# Design review: an antibody Fv against a bacterial MerR-type protein

The starting design is an antibody Fv modelled against a bacterial HTH merR-type domain-containing protein, possibly a single domain of it.

Target: MDQKQVFTTGEVAGLLHIHQTTVIDWAKKGFVKSYRTPGGHRRIEKESLLMFLHCHKMPIPAELESRNKPAENPALLEHRRPHIIR

Starting design: VH: QVQLVQSGAEVKKPGASVKVSCKASGYTFTRYLIHWVRQAPGQGLEWMGTILPKYGITNYAQKFQGRVSMTRDTSTSTVYMELSSLRYEDTAVYYCARELYTRGTDYSGPPGPHMGYWGQGTLVTVSS VL: QSVLTQPASVSGSPGQSITISCTGTSSDVGGFGGASWYQQHPGKAPKLMIYEDSKRPSGVSSRFSGSKSGNTASLTISGLQAEDEADYYCFSFLRIDLYVFGGGTKLTVL

Co-folded model of the target and the binder:
């Protein structure tokens, strides 16, 4: 299994400080690779998101630059997902 | 001052592979997206793919998926494009091109497709 | 066969204005980030003339202008000069794995 990481549209919206509807629009238009879960939620592929953020000249949060760790330190993003015990 | 200098012309047989280099200078290599574009004799421009050197991630045109590999060496500020299983129709001039950059920080400049700096081109001829 | 359609050729006389069209198969020819335009003289690498539909890079003459309306991008060259004789390509990011050039237009200056 590839170690590709994926993010929900809500996670991407939180990382970038934008509306979730914007992220959904990107996915619907095919600017980033995504798929839907059985529950209807989208999953956005990390490498595709990184390429798109670069092309759009958006800041890339440090959490997206870590390939080997869970996203647990959102220094550039407020209160995104604090790991309580860490 | 931005320069992209490509490796020299190549002659290959069908079924072989070719690896073209593109050495960048005059800017912060890791921070700018590099495209590869080819042009067969008498034909138009064809986008092959792109690489973001900071992460080594790539995005290939569907036509070349499975035959093309784009890599980089950050220590030499060089990107590579390797095309395998060569056919006669792969005879072309292959260009590397960097996205447009103005003086400033890494993420300055407008979004979207803009190839502002081009290598001199590398002729690859596939013949028996 | 490109999804971006350009006329094969256009021509004009010195001092005239000409327009080269680029028409997509969808409702937004520029996709994400807008269309760009490239000039290519024989035997040379392409040169970026227009990006983001209508913006000029530093060093490109104001005689070159770009526009977009719906599914068509346009490159207009005013005050046509002999050196403008070249091939012209539009280029867009339409979706993941689809950066695409138009088929190209040969401009002849008569």
């Amino acid at each position: 299994m590839d170690q590709k990481q994926v993010f929900t549209t809500g996670e991407v919206a939180g990382l970038l400080h934008i509306h979730q509807t914007t992220v959904i629009d990107w996915a619907k238009k095919g600017f980033v690779k995504s798929y839907r879960t059985p529950g209807g939620h989208r999953r956005i592929e990390k490498e595709s998101l990184l390429m798109f953020l670069h092309c759009h000249k958006m800041p890339i949060p440090a959490e997206l630059e870590s390939r080997n760790k869970p996203a647990e330190n959102p220094a550039l993003l407020e209160h995104r997902r604090p790991h309580i015990i860490r | 001052q931005v320069q992209l200098v490509q490796s020299g012309a190549e002659v290959k047989k069908p079924g072989a592979s070719v690896k073209v280099s593109c050495k960048a200078s005059g800017y912060t290599f890791t921070r700018y997206l590099i495209h590869w574009v080819r042009q067969a004799p008498g034909q138009g421009l064809e986008w092959m793919g792109t690489i973001l050197p900071k992460y080594g991630i790539t995005n290939y045109a569907q036509k070349f998926q499975g035959r093309v590999s784009m890599t980089r060496d950050t220590s030499t500020s060089t990107v590579y494009m390797e095309l395998s299983s060569l056919r006669y129709e792969d005879t072309a001039v292959y260009y590397c091109a960097r996205e447009l950059y103005t003086r400033g920080t890494d993420y300055s400049g407008p979004p979207g497709p803009h190839m502002g700096y081009w290598g001199q081109g590398t002729l690859v001829t596939v013949s028996s | 066969q490109s999804v971006l359609t350009q006329p094969a050729s256009v021509s004009g006389s010195p001092g005239q204005s000409i327009t080269i069209s680029c028409t997509g198969t969808s409702s937004d020819v520029g996709g994400f980030g807008g269309a760009s335009w490239y000039q290519q003289h024989p035997g040379k690498a392409p040169k970026l003339m227009i990006y983001e539909d209508s913006k000029r890079p530093s060093g490109v003459s104001s005689r070159f202008s770009g526009s977009k309306s719906g599914n068509t991008a346009s490159l207009t060259i005013s005050g046509l000069q002999a050196e403008d004789e070249a091939d012209y390509y539009c280029f867009s990011f339409l979706r993941i794995d689809l950066y695409v050039f138009g088929g190209g237009t040969k401009l002849t200056v008569l």

Numbering runs sequentially along each chain. Antibody residues are marked VH or VL, and unmarked residues are the target's. Every structure and every effect on binding described here comes from computation, not from measurement.

The Fv sits across the target helix running from E47 to H56. VH L33, T50, L52 and I57 together cover E47, L50, M51 and H54, flanked by salt bridges from VH K54 to E65 and from VH E99 to K57. VL F32 and F93 meet the target's aromatic pair F31 and F52, while VL I96 makes a backbone hydrogen bond with G30.

## VH L33V + VH T105G + VL G33L

VH L33V + VH T105G + VL G33L is predicted to strengthen binding and becomes the running best. In a shifted pose, VH V33 meets M51 instead of H54, VH G105 forms a backbone hydrogen bond with H56, and VL L33 reaches F31. Glycine's flexibility and leucine's added nonpolar surface may outweigh the loss of both salt bridges.

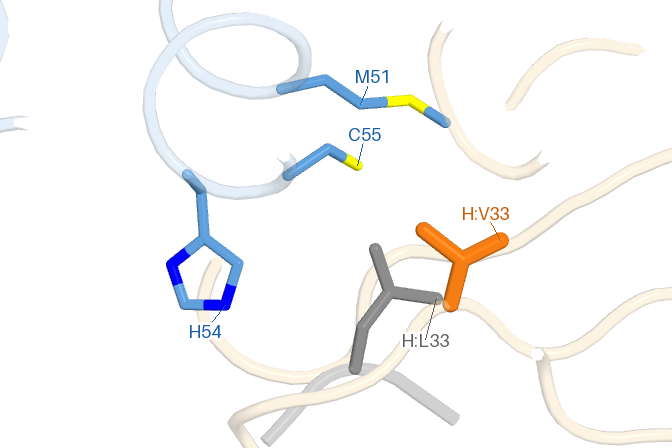
VH L33V beside M51, H54 and C55, with the old side chain gray, the new one orange and target residues blue. In every panel, a dashed line is a polar contact in that particular model; the text counts only contacts that most of the models share.

## VH I57P + VH D106R

With VH I57P + VH D106R, the modelled interaction gets weaker. Proline keeps E47 and M51 but gives up L50, while arginine preserves the backbone bond that aspartate made to H56. The pose shifts and VH V33 leaves M51, so thinner coverage of the helix is a plausible cause.

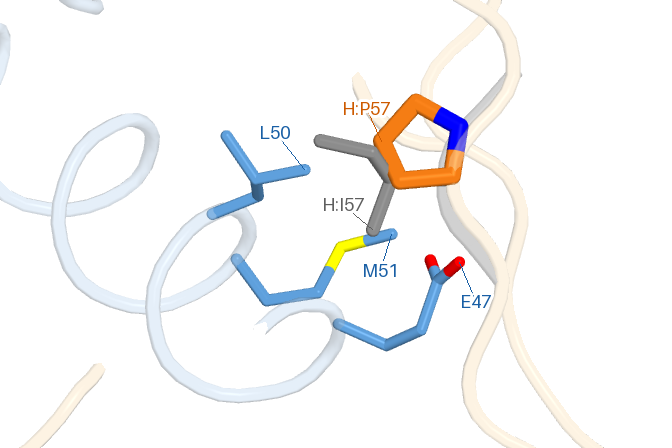
VH I57P near E47, L50 and M51, with the old binder laid onto the new pose.

## VH D106L + VH Y107I + VL R95L

The mutant VH D106L + VH Y107I + VL R95L ranks far lower. VH L106 gains W26 and M58 but loses the backbone bond to H56. Where VH Y107 spanned W26, F52 and M58, isoleucine reaches only W26, and VL L95 largely withdraws from G30. Extra aliphatic surface seems a poor exchange for these contacts.

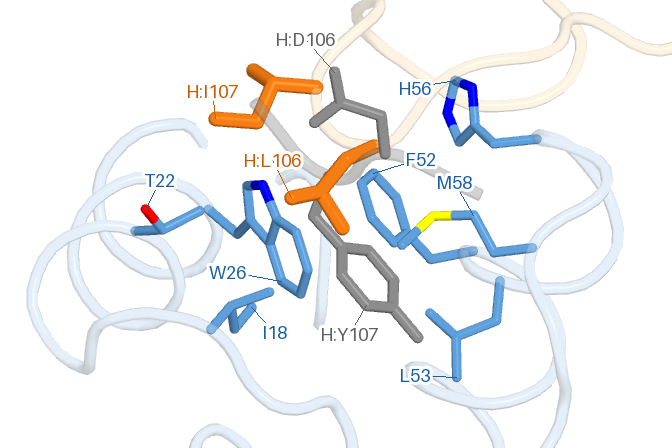
VH Y107I and VH D106L among W26, F52, H56 and M58.

## VH T102L + VH G104W + VH G109W

VH T102L + VH G104W + VH G109W is predicted to diminish binding sharply. Leucine loses threonine's contacts with C55 and K57, including a backbone hydrogen bond, and VH W104 finds no lasting partner. VH W109 trades a backbone bond to H56 for contact with W26 and M58. The pose shifts, perhaps to accommodate the added bulk.

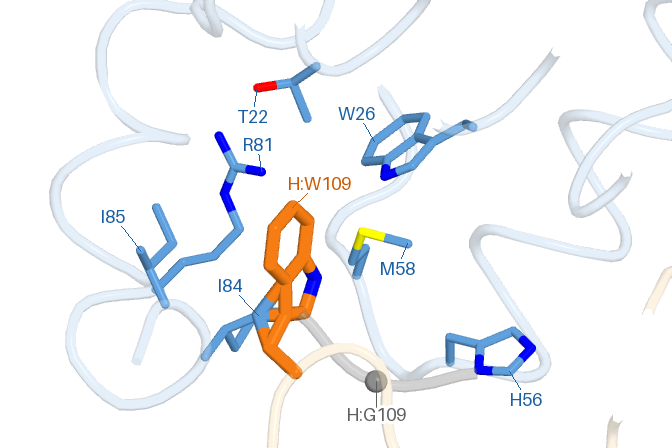
VH G109W near W26, H56 and M58, with the old binder laid onto the new pose.

## VH I57Y + VL F93G

Combining VH I57Y + VL F93G makes the modelled interaction much weaker. Tyrosine retains E47 and L50 but not M51, and glycine removes the ring that lay against G30 and F31. As the pose moves, VH P111 also leaves F31, suggesting a cost for uncovering this aromatic residue.

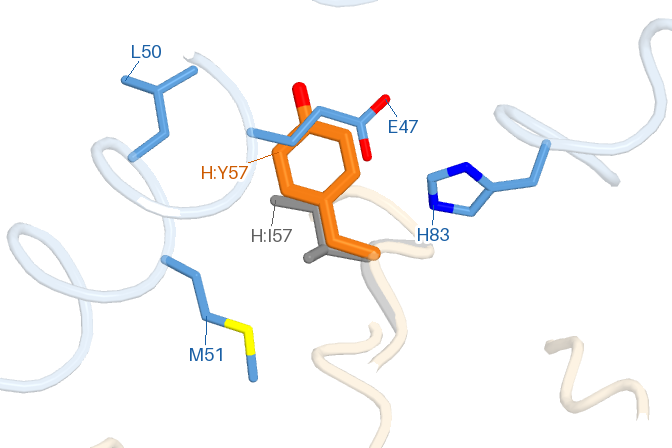
VH I57Y near E47, L50 and M51, with the old binder laid onto the new pose.

## VH P110W + VL R95L

VH P110W + VL R95L ranks far below the running best. The proline rested on F31 and the arginine on G30. Tryptophan could disrupt a loop shaped by proline, but the mutant cannot be placed reliably, so its contacts are unknown.

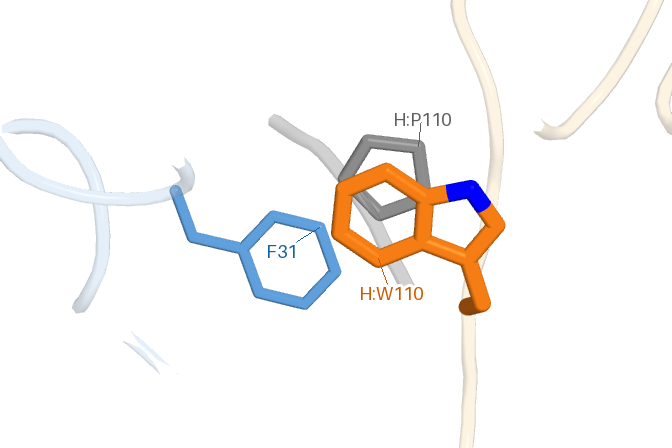
VH P110W beside F31, laid onto the earlier pose.

## VH K54H + VH Y55N + VH N59R

For VH K54H + VH Y55N + VH N59R, predicted binding falls steeply. The replacements remove a lysine lying against H54 and a tyrosine that both touched L50 and hydrogen-bonded to E65; the original asparagine only grazed K33 and M51. VH N55 may be too short for tyrosine's double role, though no dependable pose shows this.

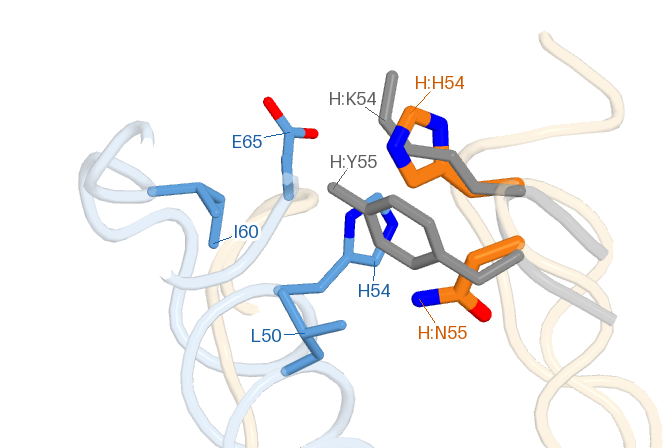
VH Y55N and VH K54H near target L50, H54 and E65, laid onto the earlier pose.

## VH L52A + VL F93L

VH L52A + VL F93L is predicted to weaken binding greatly. Both side chains shrink, one formerly covering M51 and H54, the other G30 and F31. Trimming two hydrophobic contacts at once may be too much, although the resulting placement is uncertain.

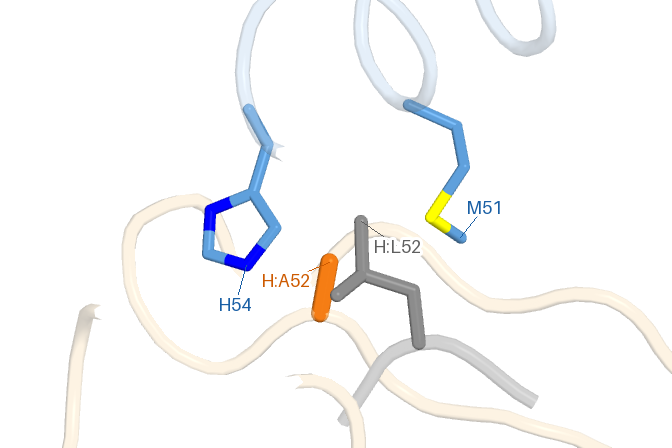
VH L52A beside M51 and H54.

## VH V33Y + VH I57M

The pair VH V33Y + VH I57M ranks much lower. Valine and isoleucine both met M51, with isoleucine also reaching E47 and L50. A large ring and a longer, flexible chain may fit this helix poorly, but there is no trustworthy pose to check.

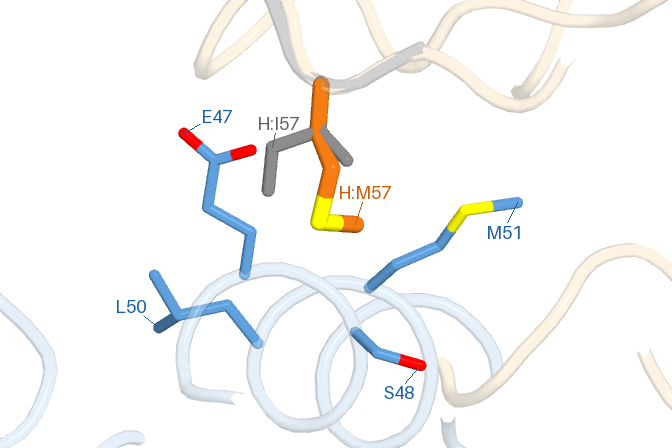
VH I57M near E47, L50 and M51, laid onto the earlier pose.

## VH L52I + VH G104P

VH L52I + VH G104P is predicted to boost binding, and both replacements join the running best. Isoleucine keeps leucine's contacts with M51 and H54, while proline settles against P59, where glycine only skimmed H56 and K57. The shifted pose restores both salt bridges and brings VH N59 onto M51, at the expense of backbone bonds from VH T30 and VH R31 to H54. The benefit may come from this reseating as a whole.

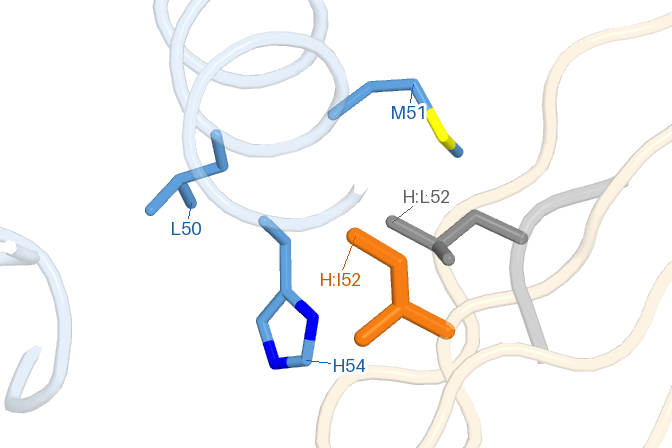
VH L52I beside L50, M51 and H54.

## VH E99L + VL G31N

With VH E99L + VL G31N, the modelled interaction gets stronger, making this the running best. Leucine surrenders the K57 salt bridge and only brushes H54 and C55. Asparagine, replacing a nearly idle glycine, lies against K29 and hydrogen-bonds to its backbone. VH T50 also gains C55, VH I52 gains L50 and VH P113 gains H56, which together apparently outweigh the lost charge pair.

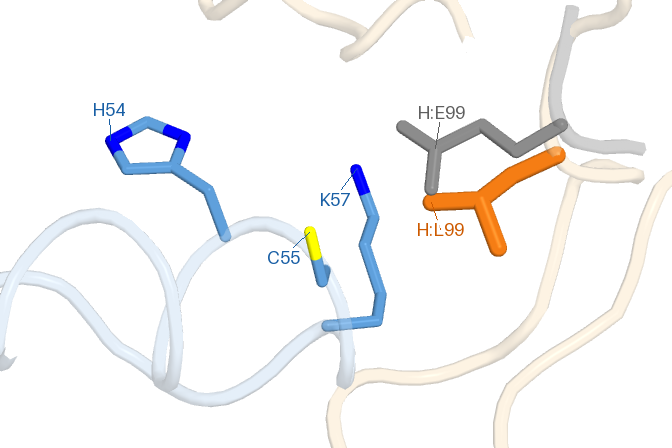
VH E99L beside H54, C55 and K57.

## VH I57E + VL N31K

VH I57E + VL N31K is predicted to diminish binding severely. Glutamate puts a negative charge where isoleucine met E47, and lysine puts a positive one where asparagine met K29. Repulsion at either site is a reasonable inference, though the mutant has no reliable pose.

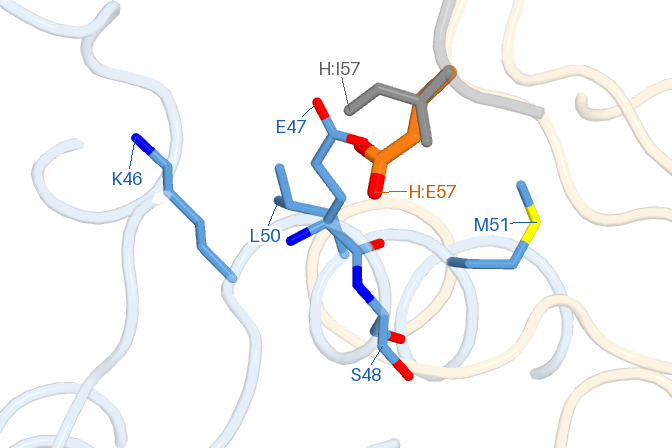
VH I57E near K46, E47 and M51, laid onto the earlier pose.

## VH Y55P + VH P111I + VL R95S

The mutant VH Y55P + VH P111I + VL R95S ranks far lower. Proline cannot supply tyrosine's side-chain hydrogen bonding near H54 and E65, and the other replacements alter residues that contacted H56 and G30. With the docking unresolved, the damage cannot be traced further.

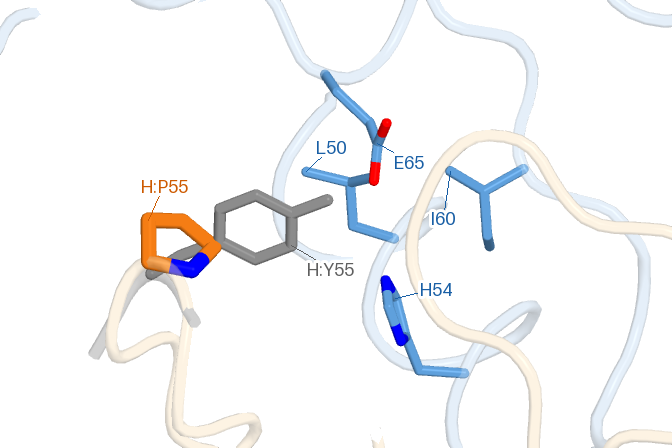
VH Y55P near L50, H54 and E65, laid onto the earlier pose.

## VH R103Y + VH Y107F + VL F93H

Under VH R103Y + VH Y107F + VL F93H, the modelled interaction gets far weaker. Lacking the hydroxyl, VH F107 loses the hydrogen bond to the P59 backbone, and its contacts with W26 and L53 also go. VL H93 keeps phenylalanine's partners and adds a bond to H56, while VH Y103 stays peripheral. The missing hydroxyl is a likely contributor, but a polar histidine beside F31 and F52 could also cost.

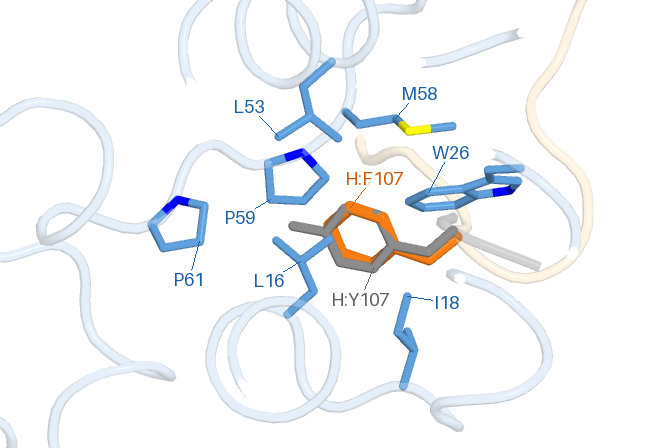
VH Y107F among L16, I18, W26, L53, M58 and P59.

## VH G105L + VL Y99P

VH G105L + VL Y99P is predicted to weaken binding markedly. Leucine loses glycine's backbone bond to K57 and makes only glancing contacts. Proline forfeits tyrosine's contact with C55 and H56, hydrogen bond included. Both loosen the hold on the end of the helix, so either could be responsible.

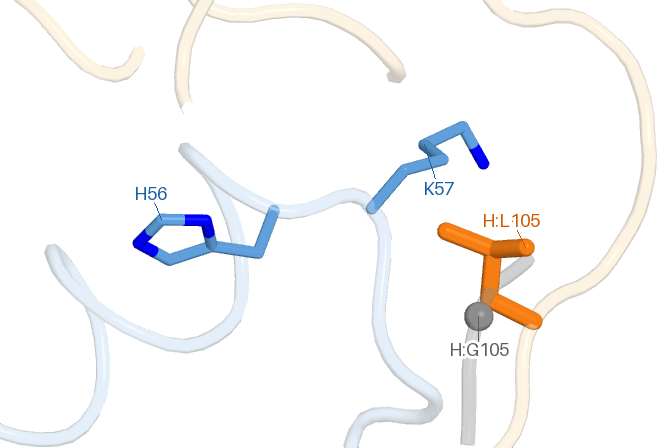
VH G105L beside H56 and K57.

## VH Y32F + VH P104A

VH Y32F + VH P104A leaves predicted binding about the same, and the running best stands. Either aromatic ring only grazes K57. Alanine loses proline's contact with P59 while VH L99 picks up K57, suggesting that the proline contact is dispensable or readily offset.

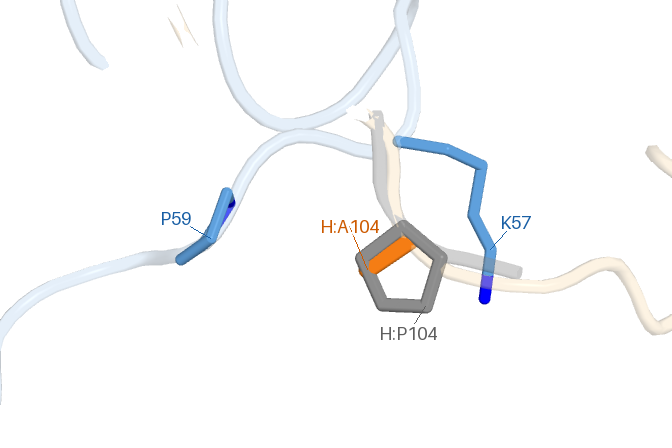
VH P104A beside K57 and P59.

## VH G112N + VL L94S

The pair VH G112N + VL L94S ranks much lower. Neither original residue made much contact, and asparagine even adds a backbone bond to H56, so local contacts do not explain the result. The cause may be indirect: the pose shifts, separating VH T50 from C55, VH P104 from P59 and VH P110 from F52.

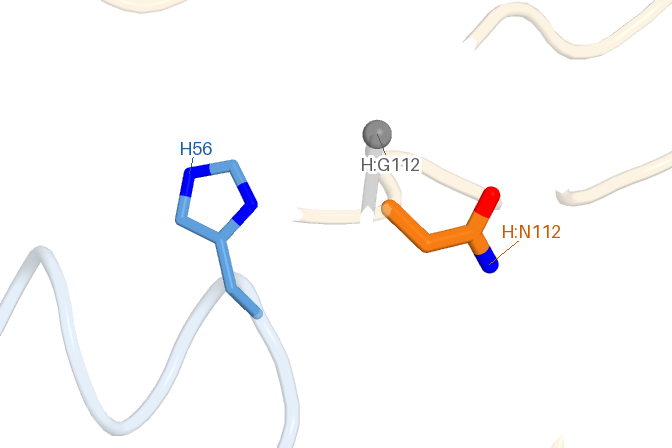
VH G112N beside H56.

## VH Y55Q + VL L94V + VL I96N

VH Y55Q + VL L94V + VL I96N is predicted to diminish binding greatly. In a shifted pose, glutamine keeps H54 but loses L50 and E65, and valine makes no lasting contact. Asparagine retains K33 and the backbone bond to G30 but loses M51. The polar replacements appear to leave the helix's nonpolar face less well covered.

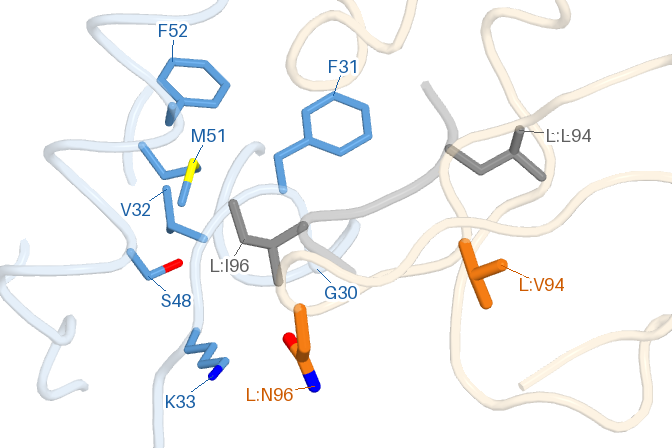
VL I96N and VL L94V near G30, F31, K33 and M51.

## The final design and what the target wants

The overall best design carries VH L33V + L52I + E99L + G104P + T105G and VL G31N + G33L. It ranks far higher than the start, and its interface is predicted with confidence.

Final design: VH: QVQLVQSGAEVKKPGASVKVSCKASGYTFTRYVIHWVRQAPGQGLEWMGTIIPKYGITNYAQKFQGRVSMTRDTSTSTVYMELSSLRYEDTAVYYCARLLYTRPGDYSGPPGPHMGYWGQGTLVTVSS VL: QSVLTQPASVSGSPGQSITISCTGTSSDVGNFLGASWYQQHPGKAPKLMIYEDSKRPSGVSSRFSGSKSGNTASLTISGLQAEDEADYYCFSFLRIDLYVFGGGTKLTVL

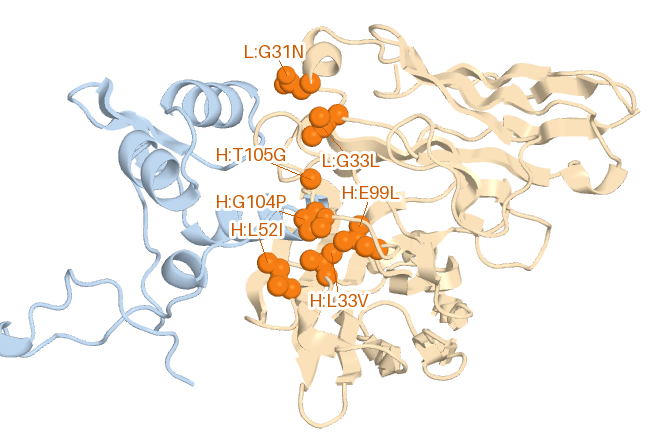
The final complex, with the target pale blue, the binder pale orange and side chains that differ from the start as orange spheres.

Because every mutant combines replacements, preferences at single positions are inferences. Along the L50, M51 and H54 face, the predictions favor medium-sized aliphatic residues such as VH V33, VH I52 and VL I96, with VH I57 beside E47 and VH Y55 reaching from L50 to E65. Over F31 and F52, they favor hydrophobic cover from VL L33, VL F93 and VH P110.

They also favor tyrosines that combine ring contact with a hydrogen bond: VH Y107 in the patch around W26, M58 and P59, and VL Y99 at H56. Backbone bonds from VH G105 and VH P111 hold the end of the helix, and neutral, polar VL N31 suits K29. The K57 salt bridge and the VH P104 contact look negotiable.

The predictions disfavor enlarging the glycines at VH 105, 109 and 112, shrinking the contacting aromatics, and placing like charges beside E47 or K29.